# Redesigning a Minibinder Interface on HypC

The target is the bacterial hydrogenase assembly protein HypC.

Target sequence: MCLAVPMTITNIEGRRAVAEARGVVTSVDISLMPDVKKGDRVIVHAGFIIEKLDEEAAREIDKVWDQFLEQLEKEESV

Starting binder sequence: SRESVIRAIKYQFPALGRYLKRLSEEAYERFKAEYEETIKALKNLESDDKRIFGKYFMEFNMAFEKIAAEAEAAQ

Structure prediction before any mutation:
Amino acid sequence: MCLAVPMTITNIEGRRAVAEARGVVTSVDISLMPDVKKGDRVIVHAGFIIEKLDEEAAREIDKVWDQFLEQLEKEESV
Amino acid sequence: SRESVIRAIKYQFPALGRYLKRLSEEAYERFKAEYEETIKALKNLESDDKRIFGKYFMEFNMAFEKIAAEAEAAQ
């Protein structure tokens, strides 16, 4: 599973945050990026926030993921 | 589009690369080589078939996962 999908921070509780993307909600460790805030766009890998993204970067990455996922759905339909 | 995939990869690389460098300089250099080759390949493609662009995008992301897993296992 590729973990470079941009996620959005919806809550921060201590050393952990809640990140959401595409209907998936997950809890992540913020220790690599302790200055994250609610609303930040981030990349998550191995249960950690590994980087913050500005909104333009996150949207551009999302567009490509959307196109790729749409293409996969067409190829898997029978 | 080709340009959208190139931009997405260019946005991903600094973040993914920084993470790998924390694990291993070798992992970073291997991933940087993948990044450079992928960008070069996308720029040199004569086809506008978005399936091909998506293939390069996914393979770049899968290369990160593979390199990261190997470096993490070595920790």

The structures and binding effects described here are all computed estimates, and only experiments could confirm them.

## Helix 3 and helix 1 against V64 and W65

The first design combined G54F and N61H, both on the binder's helix 3. It was predicted to bind more weakly than the starting binder, which therefore stayed as the reference, the best design so far. G54 had only grazed the target's F68, while F54 lay against Q67 and F68. N61 had made slight contact with A4 and W65, and H61 settled on A4. Contact grew at both positions, so the contacts do not explain the loss, nor do they show which substitution caused it.

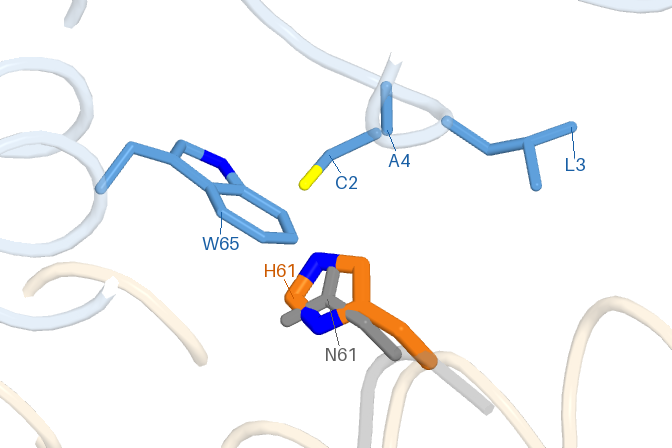
N61H on the binder, with the old side chain in gray, the new one in orange and target residues C2, L3, A4 and W65 in blue. The close-ups each come from a single predicted structure, whose polar contacts are dashed; the text counts only contacts that most of the models share.

The second design carried a single substitution on helix 1, A8->V. The predicted effect was negative. A8 had rested on the target's I61 and V64; V8 kept both and added E60. Meanwhile the neighboring Y11 of the binder lost its contact with I61. Valine is bulkier than alanine, so it may have crowded a tight spot, gaining one contact at the expense of another.

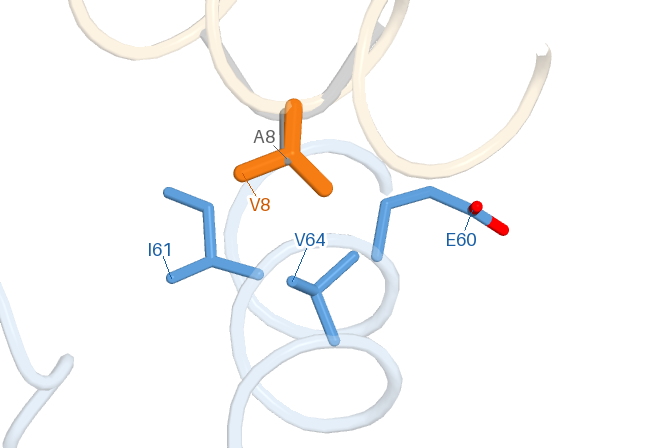
A8V on the binder, beside target residues E60, I61 and V64.

Next came F57->L on helix 3, again alone. This substitution was expected to reduce affinity. F57 had covered the target's V64 and W65, and L57 still touched both. The list of partners hardly changed, but the side chain did: leucine is smaller and has no aromatic ring, which probably made it a poorer partner for W65.

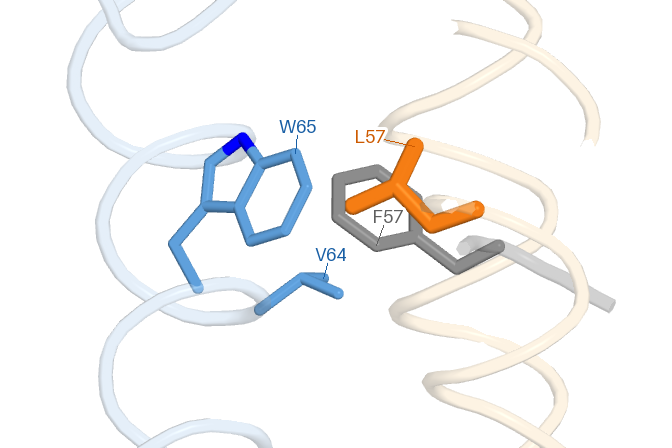
F57L on the binder, beside target residues V64 and W65.

F57->M was then paired with E72->S, further along helix 3. The pair was predicted to be harmful. M57 stayed in contact with V64 and W65, but, like leucine, it lacks an aromatic ring. E72 had formed a hydrogen bond with the target's H45, and S72 made no lasting contact at all. Either change could have contributed, and this design cannot separate them.

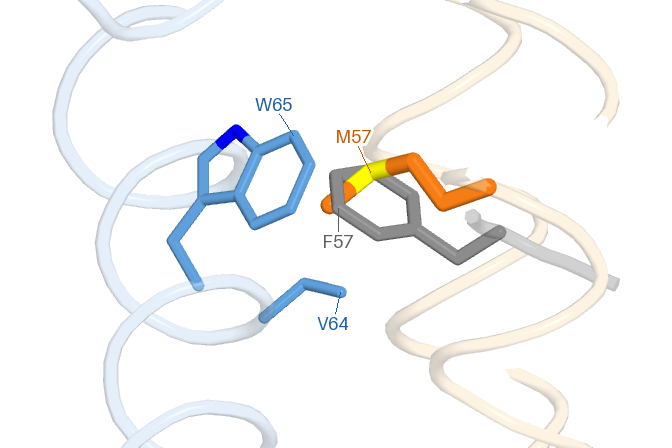
F57M on the binder, beside target residues V64 and W65.

## The far end of helix 3 and the middle of helix 1

E65->R and E72->D were tried together on helix 3. The design was predicted to bind more weakly, and the reference was kept. E65 had touched the target's C2, whereas R65 leaned on L3. D72 lost the hydrogen bond that E72 had made to H45. Aspartate keeps the negative charge but is shorter than glutamate, so reach may have mattered at 72. The charge reversal at 65 remains an equally open explanation.

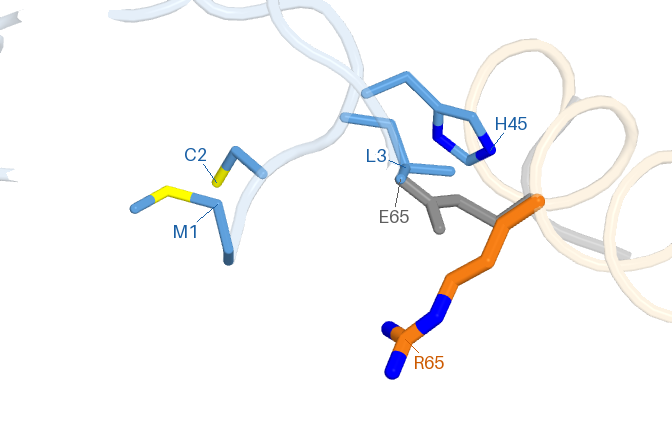
E65R on the binder, beside target residues M1, C2, L3 and H45.

Y11->I, on helix 1, was tested by itself. It was expected to enhance affinity, and I11 was carried forward in a new reference. Y11 had hydrogen-bonded to the target's E56 while resting on A57, E60 and I61. I11 gave up the hydrogen bond but held the other three contacts. A compact, nonpolar side chain seems to suit A57 and I61, and the bond to E56 was apparently worth little.

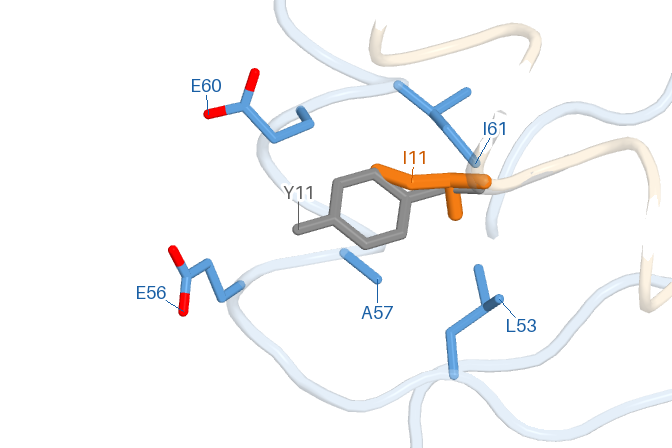
Y11I on the binder, beside target residues L53, E56, A57, E60 and I61.

On that background, R7->K on helix 1 was joined with F57->L on helix 3. The predicted effect was negative. R7 had formed a salt bridge with the target's E60, despite sitting near the like-charged K63; K7 touched E60 without the salt bridge. L57 again kept V64 and W65. Because F57->L had already looked unfavorable alone, it may account for much of this result, leaving the share of R7->K unknown.

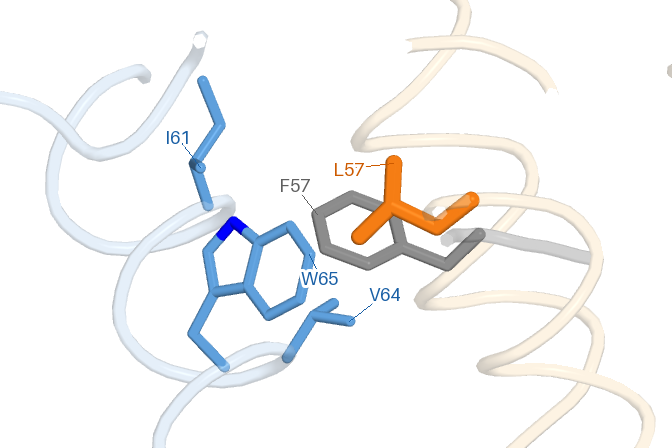
F57L on the binder, beside target residues I61, V64 and W65.

S1->Y, in the loop at the start of the chain, was combined with N61->M on helix 3. The design was predicted to bind more weakly. The backbone of S1 had hydrogen-bonded to the target's Q67. The Y1 side chain instead bonded to the backbone of V64 and F68 and lay against V64 and Q67, while M61 rested on A4. These contacts look richer, not poorer, so they offer no explanation for the drop.

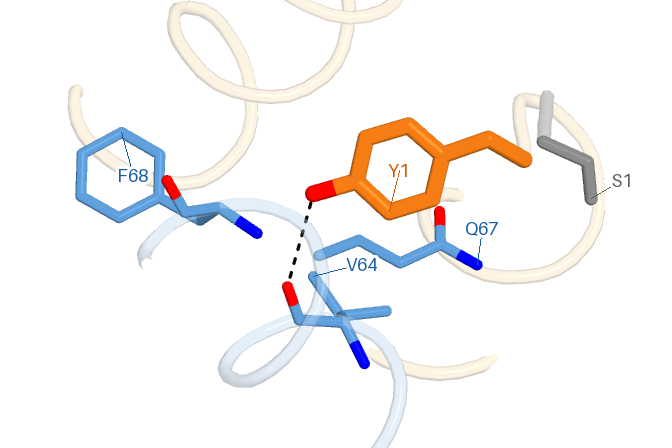
S1Y on the binder, beside target residues V64, Q67 and F68.

E65->D was a lone substitution on helix 3. It was predicted to be harmless, with affinity about the same, and E65 was retained. In this reference E65 rested on the target's L3, which the shorter D65 only grazed. The charge was unchanged and the lost contact was small, which may be why so little happened.

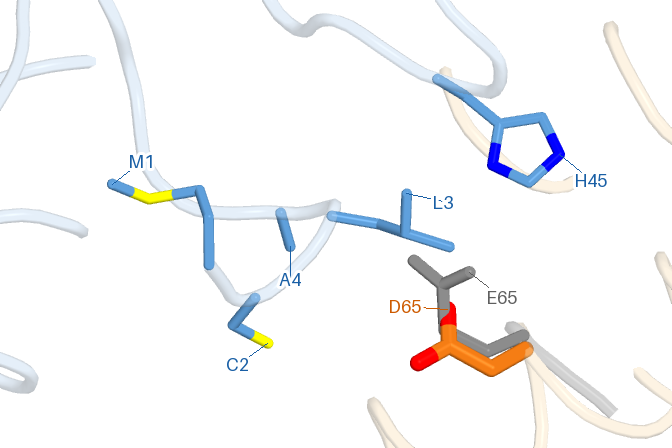
E65D on the binder, beside target residues M1, C2, L3, A4 and H45.

## Helix 3 facing L3, A4 and H45

N61->D and E72->V were introduced together. The pair was predicted to be severely harmful. N61 had lightly touched the target's L3 and A4, and E72 had hydrogen-bonded to H45. The new design gave no trustworthy bound model, so its contacts cannot be compared. Valine's side chain cannot form hydrogen bonds, which would cost the link to H45, but the new charge at 61 may have hurt as well.

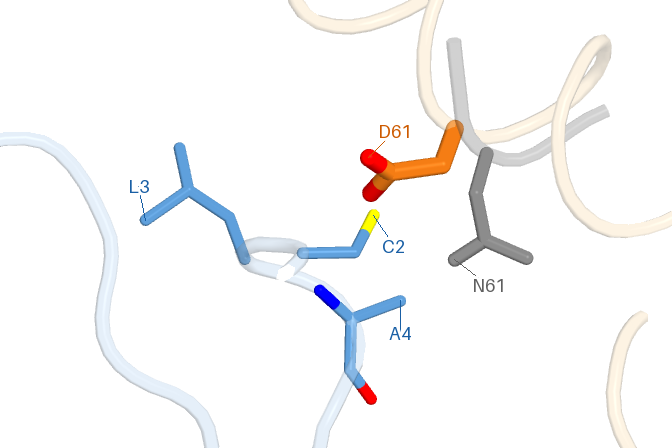
N61D on the binder, beside target residues C2, L3 and A4.

M62->R and F64->L followed, two positions apart on helix 3. The design was expected to reduce affinity by a wide margin. M62 had grazed the target's L3, while R62 found no stable partner. F64 had rested on H45; L64 shifted to L3 instead. Losing the aromatic ring next to H45 is a plausible cause, though the added charge at 62 cannot be excluded.

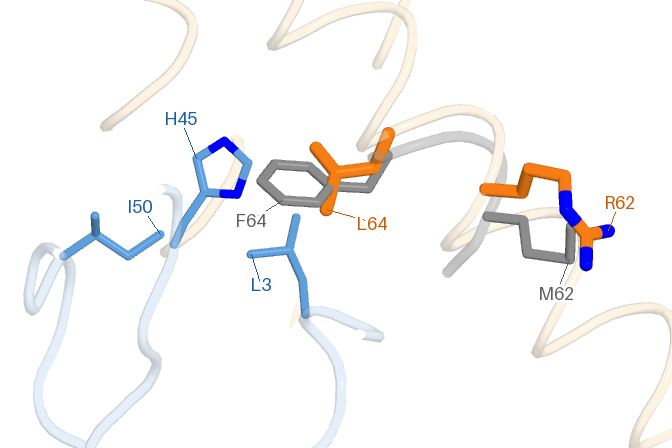
F64L and M62R on the binder, beside target residues L3, H45 and I50.

## The helix 1 core and the start of helix 3

L16->V on helix 1 was paired with G54->F on helix 3. The pair was predicted to bind more tightly, and both substitutions entered the reference. L16 had touched the target's A4, whereas V16 nestled against L3, I43 and I50. G54 had only brushed F68; F54 covered V64, W65 and F68. Nonpolar side chains now met nonpolar target residues at both positions, a likely benefit. The credit stays shared, since G54->F had earlier appeared in a weaker design alongside N61->H.

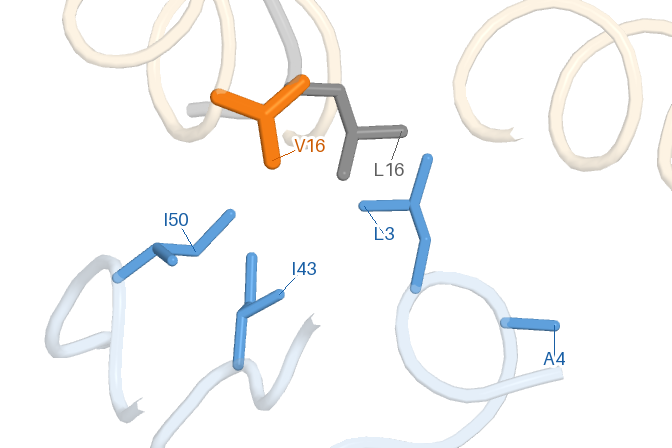
L16V on the binder, beside target residues L3, A4, I43 and I50.

K50->V and R51->K changed neighboring residues near the start of helix 3. The predicted effect was positive, and both were carried forward. K50 had grazed the target's Q71, and V50 rested on it more fully. R51 had been only loosely placed near F68 and E75; K51 lay against both and formed a salt bridge with E75. That pairing of opposite charges may have helped, but the two substitutions were never tested apart.

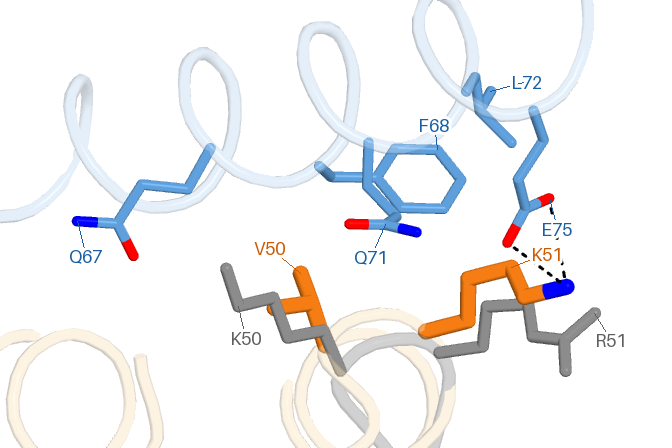
R51K and K50V on the binder, beside target residues Q67, F68, Q71, L72 and E75.

## Both helices around L3, H45 and I50

R18->M on helix 1 was combined with F64->E on helix 3. Affinity was expected to fall sharply. R18 had made a salt bridge with the target's E51, and F64 had rested on L3, H45 and I50. No reliable bound model emerged, so the new contacts are unknown. Both swaps mismatched polarity: methionine cannot pair with the charge of E51, and glutamate brings a charge to mostly nonpolar surroundings.

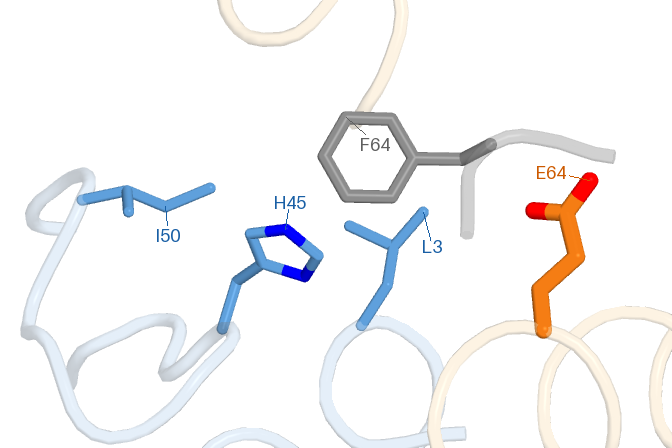
F64E on the binder, laid onto the earlier design's pose, beside target residues L3, H45 and I50.

Q12->Y on helix 1 was joined with E72->H on helix 3. This design, too, was predicted to bind far more weakly. The Q12 side chain had hydrogen-bonded to the backbone of the target's L3 and touched L3 and I61; Y12 moved to A4 and I43. H72 lost the E72 hydrogen bond to H45. Two polar links vanished together, a reasonable suspect for the large drop, with no way to apportion it.

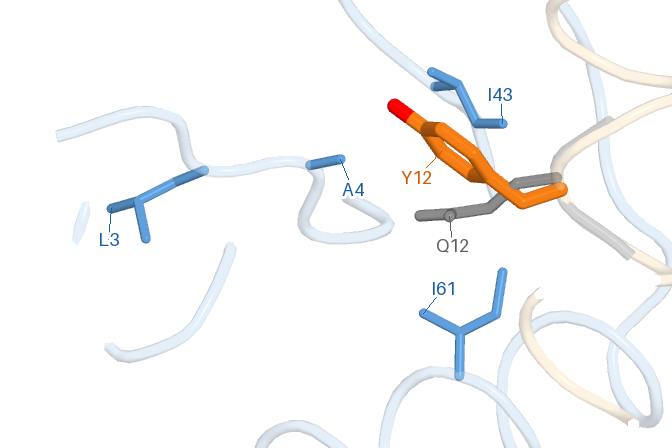
Q12Y on the binder, beside target residues L3, A4, I43 and I61.

P14->K on helix 1 was tried with E65->L on helix 3. The pair was predicted to be helpful, and both were carried forward. Position 14 had no lasting target contact before or after. E65 had hydrogen-bonded to H45, while L65 only grazed M1 and H45. Elsewhere, A8 regained V64, I11 regained I61 and M58 reached A4. Leucine's nonpolar character may suit the area near M1, but the contribution of K14 is unresolved.

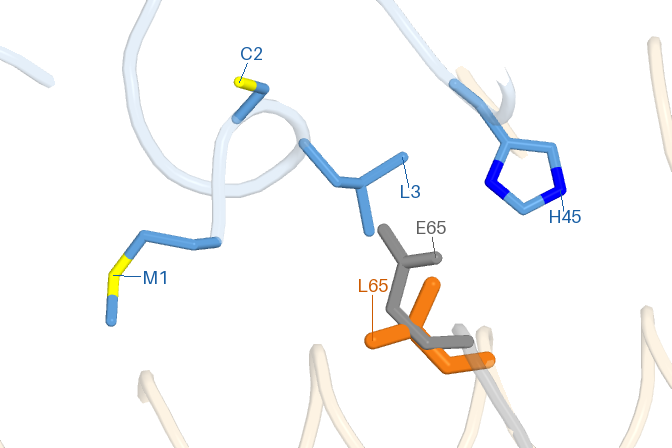
E65L on the binder, beside target residues M1, C2, L3 and H45.

This last reference was the best design overall, predicted to bind far more tightly than the starting binder. It carried Y11->I, P14->K, L16->V, K50->V, R51->K, G54->F and E65->L.

Final binder sequence: SRESVIRAIKIQFKAVGRYLKRLSEEAYERFKAEYEETIKALKNLESDDVKIFFKYFMEFNMAFLKIAAEAEAAQ

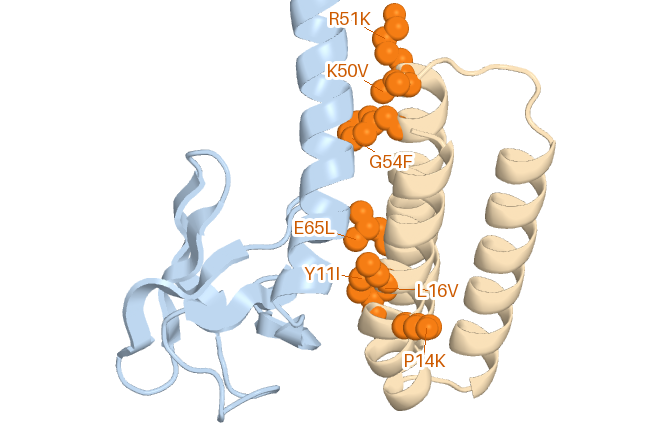
The whole final complex, with the target in pale blue, the binder in pale orange and the side chains that differ from the start shown as orange spheres.

## What HypC wants from a binder

The predictions favor a nonpolar center flanked by well-placed charges. On helix 3, F57 should stay aromatic against the target's V64 and W65: leucine did worse alone, and neither leucine nor methionine helped in a pair. F64 also appears to need its ring near L3 and H45, and F54 fits beside V64, W65 and F68, though both inferences rest on paired substitutions.

On helix 1, I11 is the clearest gain, a compact nonpolar residue over A57 and I61. V16 suits I43 and I50 in the model, while position 8 should remain small, as alanine.

Among polar positions, E72 is best left alone. Serine, aspartate, valine and histidine all appeared in weaker designs, though always with a partner. R7 with E60, R18 with E51 and K51 with E75 place positive charges opposite negative ones, and Q12 holds the backbone of L3. Position 65 is more tolerant: aspartate was neutral, and leucine belonged to a better pair.

What to avoid, on these predictions, is putting charge into the nonpolar patch, trimming aromatic rings, or adding bulk simply to gain contacts. Several designs touched more of the target and were still predicted to bind it less well.